Design review of a minibinder against an archaeal ArsR family regulator

The target is an ArsR family transcriptional regulator from Euryarchaeota, possibly a single domain of the full protein.

Target sequence: MKKETIDLFFSTKTLQIFLKMDEEDYVANIRHKVGCMYSYTTAKMRAFEKLGLVTSERKGRVVWYKLTDRGRVLREKLKDLVEG

The site is largely helical and nonpolar. It takes in the target's N-terminal stretch from Met1 to Phe18, the turn around Leu51 and Leu53, and the C-terminal helix bearing Leu74, Leu78, Leu81 and Val82. The 81-residue binder meets it mainly with its first helix.

Starting design: DEEEEEEQRFLQEIFAAGQTVILLAEKVEENGRPSPRLRRALLRNIDTLGELIRRAAGDPEAVAALQDRRNEVISLYRQVQ

Co-folded model of the target and the binder:
Amino acid sequence: MKKETIDLFFSTKTLQIFLKMDEEDYVANIRHKVGCMYSYTTAKMRAFEKLGLVTSERKGRVVWYKLTDRGRVLREKLKDLVEG
Amino acid sequence: DEEEEEEQRFLQEIFAAGQTVILLAEKVEENGRPSPRLRRALLRNIDTLGELIRRAAGDPEAVAALQDRRNEVISLYRQVQ
Repeated sequence: MKKETIDLFFSTKTLQIFLKMDEEDYVANIRHKVGCMYSYTTAKMRAFEKLGLVTSERKGRVVWYKLTDRGRVLREKLKDLVEG
Repeated sequence: DEEEEEEQRFLQEIFAAGQTVILLAEKVEENGRPSPRLRRALLRNIDTLGELIRRAAGDPEAVAALQDRRNEVISLYRQVQ
């Protein structure tokens, strides 16, 4: 695994995308919440899917992303650190 | 297959540890006097990164990146002592 790949997972924008997405959500809505580019958000959602943290489904003209059980557990752990 | 699933879990753990570093750094910045809970979370993250480094031993670039992050958390821990 390349250092560049590992470093991508340590960005503040990655954290914001992951924490601010709804349980089921789509890129246009997520990028609006976070204030980042559509293409950047798409790349992060694809990375989350590769990691098994979300799944994707096309519903009409829009790709929807849903947290997996593992994604949900991880997000709750991270939120506990913020709230604590 | 099993090898791909194990790699995915490993990457999930690296992701989790990395996002934890970001959150802990923000908490240290916010607080002039951090709580015992924050100090314990920093220590747990240092330990977790050490374990991930051990598991990544066959990948020197992964080890280097994880060591950099672990050193960052150690520095944060020293700041809140």

All structures and outcomes here are computed, and none has been measured. Each variant is built on the best design so far, the incumbent, and compared with it.

E7D/A16P/E26D ranks far worse than the starting design. The model cannot place this variant reliably. Binder Glu7 and Glu26 have little contact to lose, whereas Ala16 rests on target Leu74 from within the first helix. Proline lacks a backbone amide hydrogen and tends to kink helices, so it is the likeliest cause, though it is not tested alone.

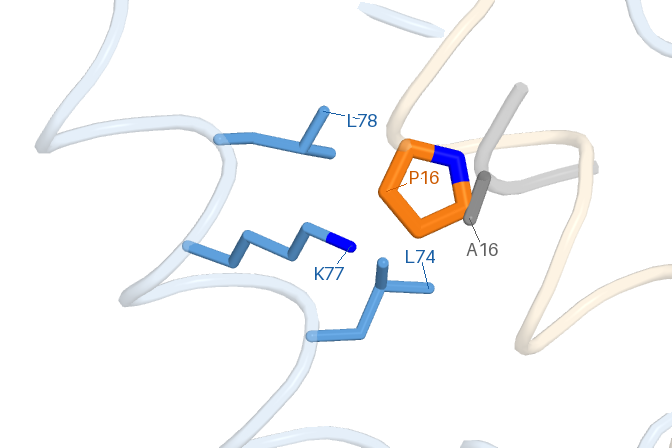
A16P laid onto the earlier design's pose near target Leu74, Lys77 and Leu78, with the old side chain gray, the new one orange and target residues blue. Here and below, any dashes link polar atoms that lie close in one sampled model; only those that persist from model to model count as bonds in the text.

L23I comes out far ahead in the prediction and becomes the incumbent. Binder Ile23 touches the same target residues as the leucine: Leu15, Leu78, Leu81 and Val82. One turn along, binder Lys27 adds a hydrogen bond to the backbone of target Leu81. Branching closer to the backbone may seat the helix better on this nonpolar patch, but the contacts explain little of so large a gain.

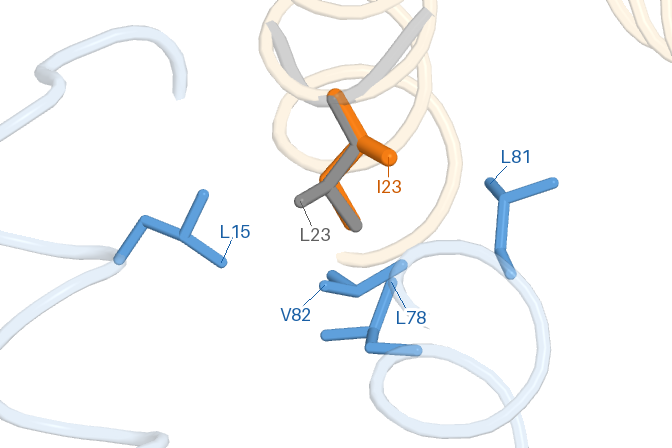
L23I among target Leu15, Leu78, Leu81 and Val82.

E26D on its own ranks about level with the incumbent and is not kept. Binder Glu26 only grazes target Thr12, and the shorter aspartate has no lasting contact. That suggests this change contributes little to the earlier triple's poor result.

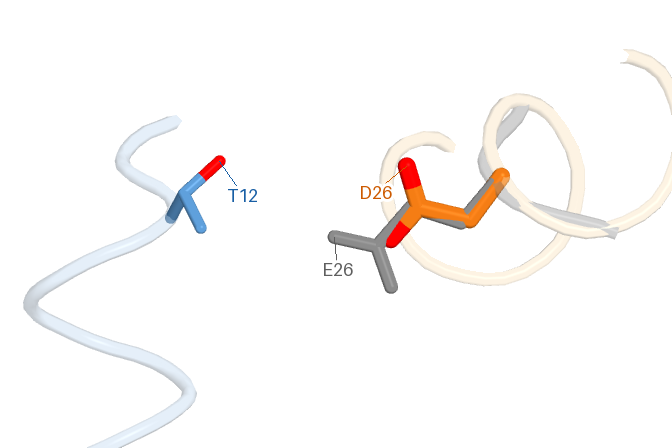
E26D beside target Thr12.

I14V/K27M/E61R falls far behind. Binder Val14 settles against target Ile6 and Phe9, and Arg61 against target Lys3, all closer contacts than the old residues make. However, Met27 merely brushes target Leu81, giving up the lysine's hydrogen bonds to the backbone of Leu81 and Val82 and its packing on Val82. Losing that hold on the end of the target helix is a plausible cost, as is putting arginine beside a lysine. The variant does not separate these effects.

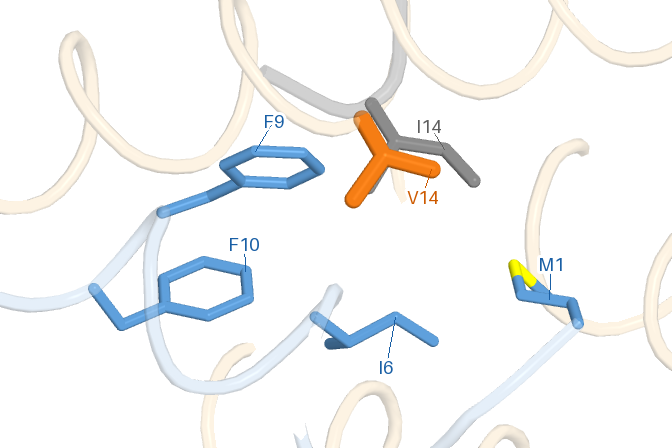
I14V with target Met1, Ile6, Phe9 and Phe10.

With I23D, the design ranks far worse, and no dependable binding pose emerges. A carboxylate replaces the binder isoleucine among three target leucines and Val82, where it would have to shed water with no charged partner. Leucine and isoleucine both fit here, so the patch appears to require a nonpolar side chain.

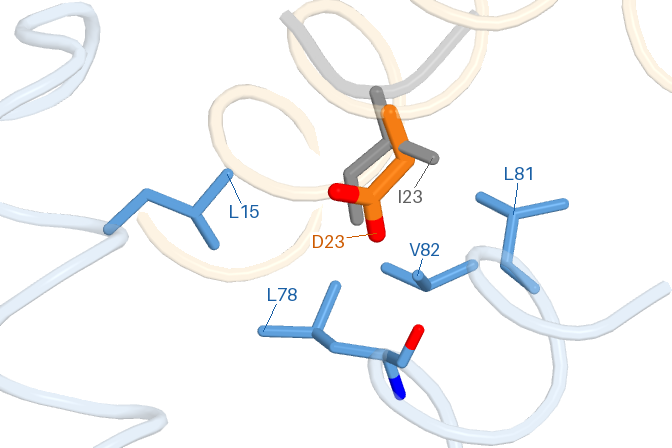
I23D laid onto the earlier design's pose among target Leu15, Leu78, Leu81 and Val82.

E61D leaves the ranking about where it is. Binder Glu61, in the third helix, skims the target's first three residues, while aspartate lies against Lys3 and keeps the negative charge. The salt bridge from binder Arg69 to target Asp7 disappears with no evident net cost. The incumbent stands.

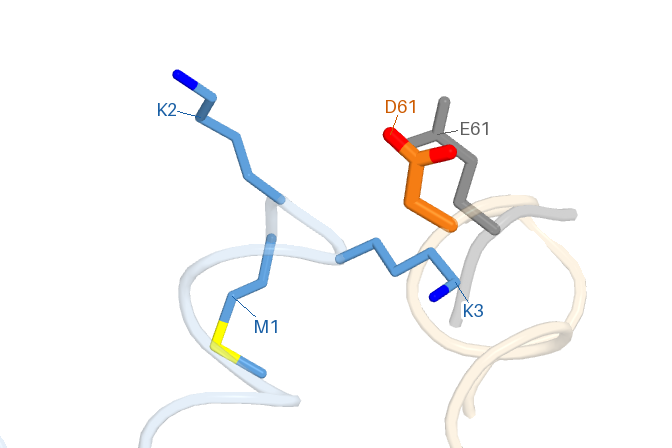
E61D near target Met1, Lys2 and Lys3.

A65M also ranks about even and is set aside. Binder Ala65 touches target Lys3 and Ile6, and the longer methionine reaches Ile6 and Phe10. Elsewhere, binder Gln19 gains a hydrogen bond to the backbone of target Leu8, while the Arg69 salt bridge and binder Asp59's packing on target Met1 are lost. The extra bulk seems to trade one set of contacts for another.

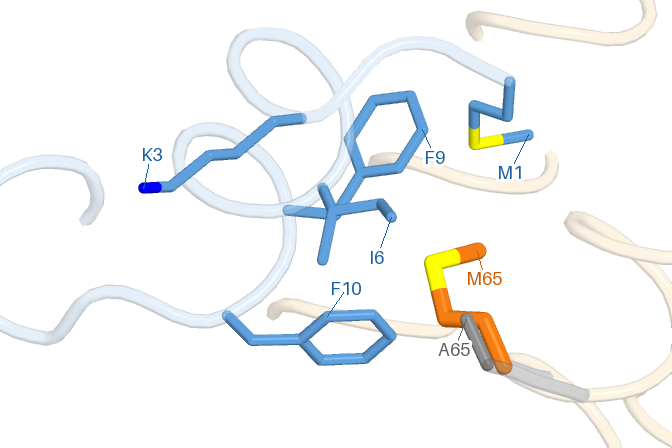
A65M with target Met1, Lys3, Ile6, Phe9 and Phe10.

I14V/Q19M/E72F comes out ahead, and all three changes pass into the new incumbent. Binder Gln19 hydrogen-bonds to the backbone of target Phe9 and lies against Leu15 and Leu78. Methionine gives up that bond but keeps both leucines and adds packing on Phe9, Phe10 and Thr14, as suits a flexible nonpolar chain in a mostly hydrophobic hollow. Binder Val14 rests on target Phe9, where isoleucine only grazes Met1 and Phe10. Position 72 makes no steady contact either way. Met19 is an appealing explanation, but the credit belongs to the set. The result also suggests that Val14 is not enough to explain the poor showing of I14V/K27M/E61R.

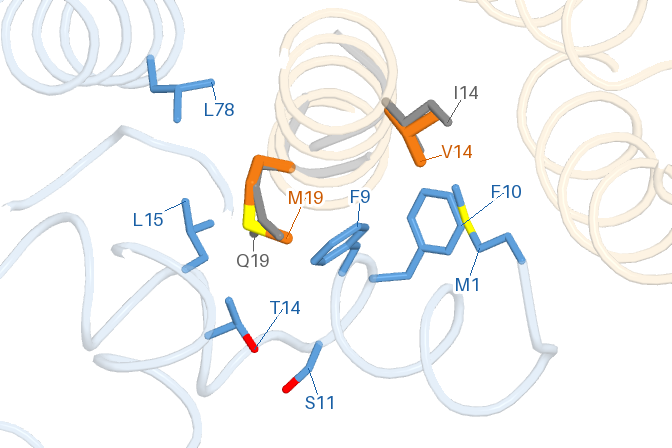
Q19M and I14V with target Met1, Phe9, Phe10, Ser11, Thr14, Leu15 and Leu78.

E26Q makes no appreciable difference to the ranking and is dropped. Glutamine brushes target Thr12 just as the glutamate does. Neither shortening this binder side chain nor removing its charge matters much, which fits a position on the rim.

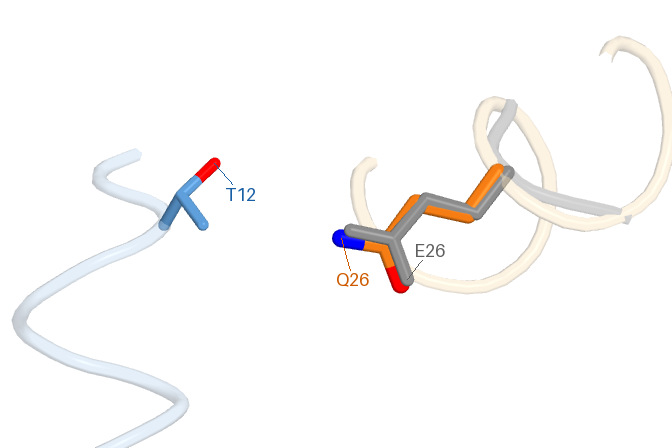
E26Q beside target Thr12.

For G58A, the prediction is essentially a tie, so glycine stays. This binder loop position has no stable contact with the target as either residue. Binder Gln12 stops packing on target Arg70, apparently without consequence.

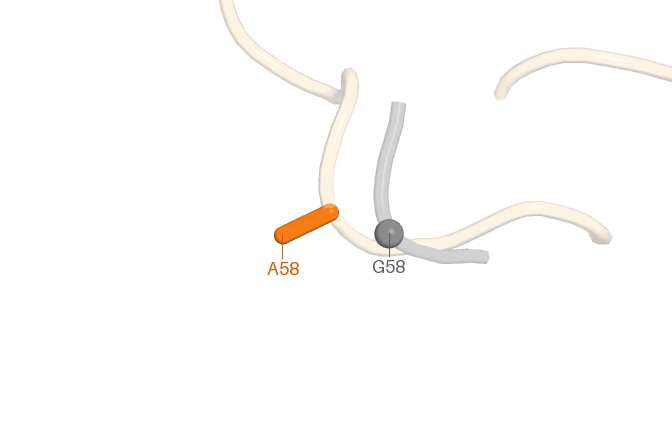
G58A, with no target residue close enough to be drawn.

F15Y/M19L/K27F ranks far worse, and the model finds no convincing way to dock it. All three binder positions are substantial contacts in the incumbent. Phe15 sits among target Phe9, Thr14, Phe18, Phe48, Leu51, Leu53 and Leu74, where a tyrosine hydroxyl may find neither room nor a partner. Leucine at 19 may not follow methionine's path, and a phenylalanine side chain at 27 cannot make the lysine's hydrogen bonds. Any or all could be responsible.

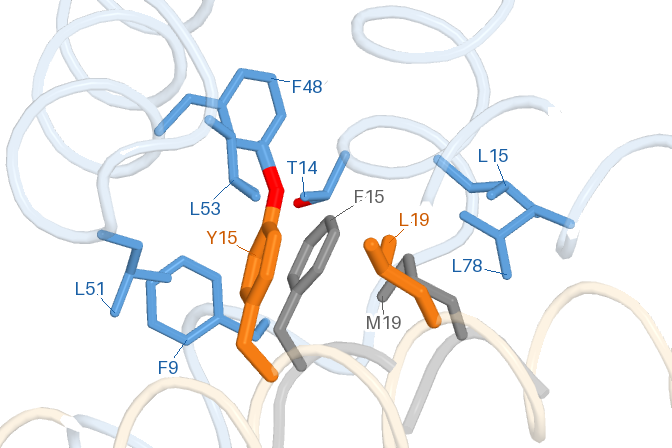
F15Y and M19L with target Phe9, Thr14, Leu15, Phe48, Leu51, Leu53 and Leu78.

E29A/N31A/E61D holds level and is not adopted. Binder positions 29 and 31 stay clear of the target before and after. At 61, light contact with the target's N-terminus narrows to Lys3 alone. These polar side chains appear to contribute little to predicted binding.

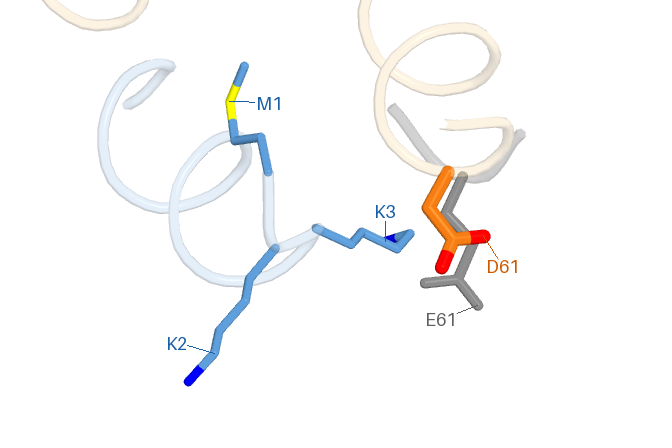
E61D, from the triple change, near target Met1, Lys2 and Lys3.

F10I/L11Y/F15G comes out far behind the incumbent. Binder Ile10 keeps the phenylalanine's contact with target Met1. Tyr11 retains target Met1 and Leu51, exchanges Phe9 for Thr5, and hydrogen-bonds to the backbone of Lys2. Gly15, however, vacates the aromatic and leucine-lined pocket, barely reaching target Phe9, and binder Met19 loses its packing on Phe9 and Thr14. The empty pocket, along with glycine's poor helix propensity, is the most likely cause, although F15G is not isolated.

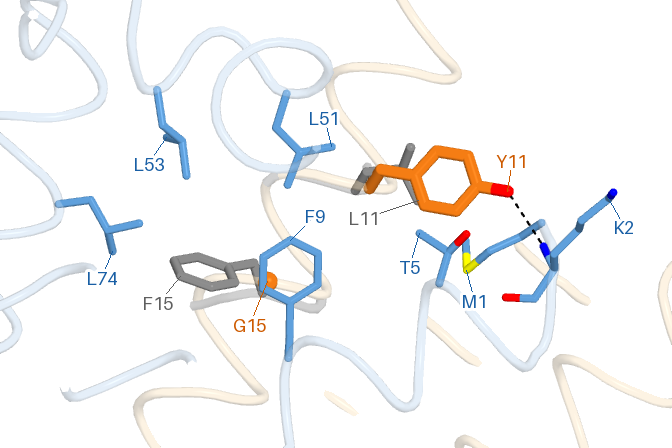
F15G and L11Y with target Met1, Lys2, Thr5, Phe9, Leu51, Leu53 and Leu74.

A25E ranks neither better nor worse to any real degree, and alanine is retained. Neither residue makes steady contact with the target. Unlike the aspartate at binder position 23, this new charge probably remains in water.

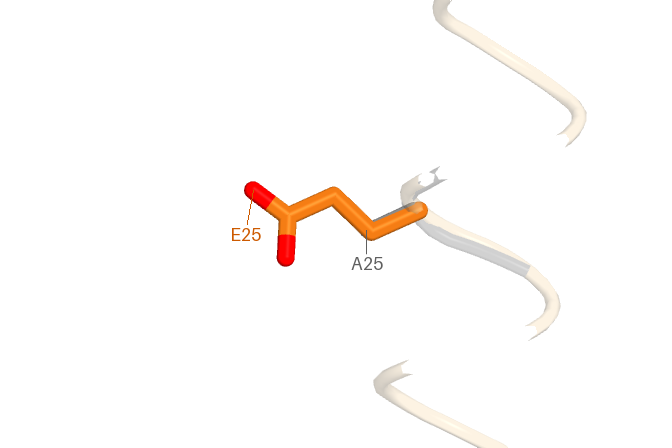
A25E, with no target residue near enough to show.

T20I yields much the same ranking and is not carried forward. Threonine and isoleucine at this binder position both lean on target Leu81. The more hydrophobic side chain finds no additional partner, which may be why it brings no gain.

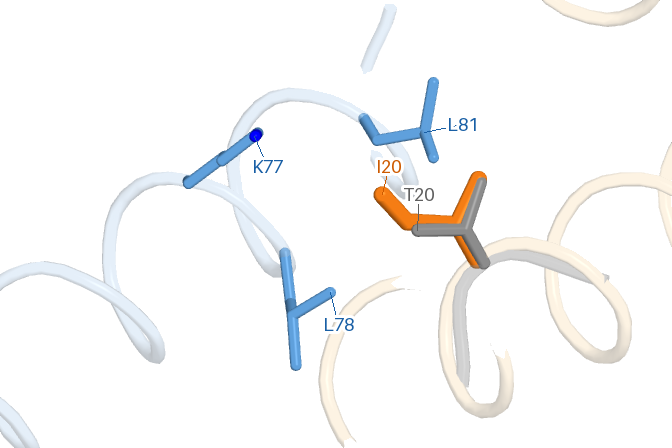
T20I near target Lys77, Leu78 and Leu81.

The ranking is largely unmoved by L66I, so leucine stays. In the binder's third helix, a glancing contact with target Phe10 becomes one with Ile6. The same swap that helps at position 23 probably has too little target surface to act on here.

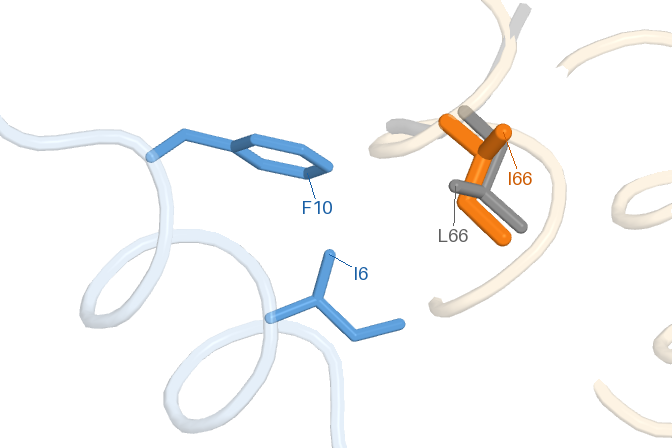
L66I near target Ile6 and Phe10.

The best design overall carries I14V/Q19M/L23I/E72F. It ranks far better than the start, and its interface is predicted with confidence.

Final design: DEEEEEEQRFLQEVFAAGMTVIILAEKVEENGRPSPRLRRALLRNIDTLGELIRRAAGDPEAVAALQDRRNFVISLYRQVQ

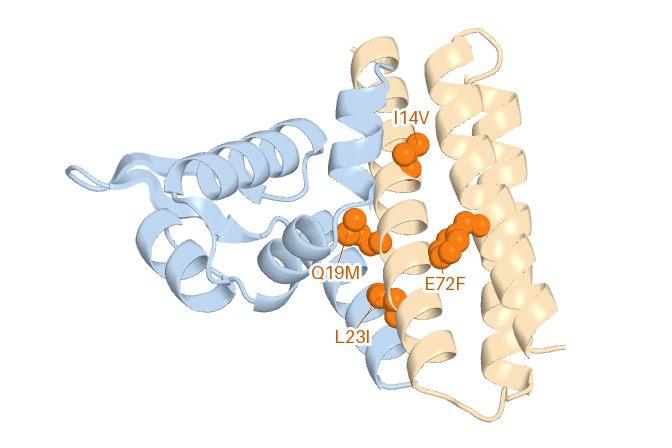
The whole final complex, with the target pale blue, the binder pale orange and the side chains that differ from the start as orange spheres.

The predictions favor an unbroken first helix with a nonpolar face fitted to the target. Binder Phe15 fills the pocket between target Phe9, Phe18, Phe48 and the nearby leucines. Met19, accepted together with Val14 and Phe72, spans from target Phe9 to Leu78. Position 23 gives the clearest single lesson: against target Leu15, Leu78, Leu81 and Val82, isoleucine is strongly preferred to leucine, and aspartate fares very poorly.

Polar contacts flank this core, with binder Gln8 and Gln12 bonding to the backbone of target Lys50 and Leu51, and Lys27 to that of Leu81 and Val82. The predictions favor keeping Lys27, Phe15 and Ala16, although the evidence comes only from combined changes. They argue against buried charge and probably against proline or glycine in the binding helix. The substitutions tried at binder positions 20, 25, 26, 29, 31, 58, 65 and 66, like aspartate at 61, leave predicted binding about the same.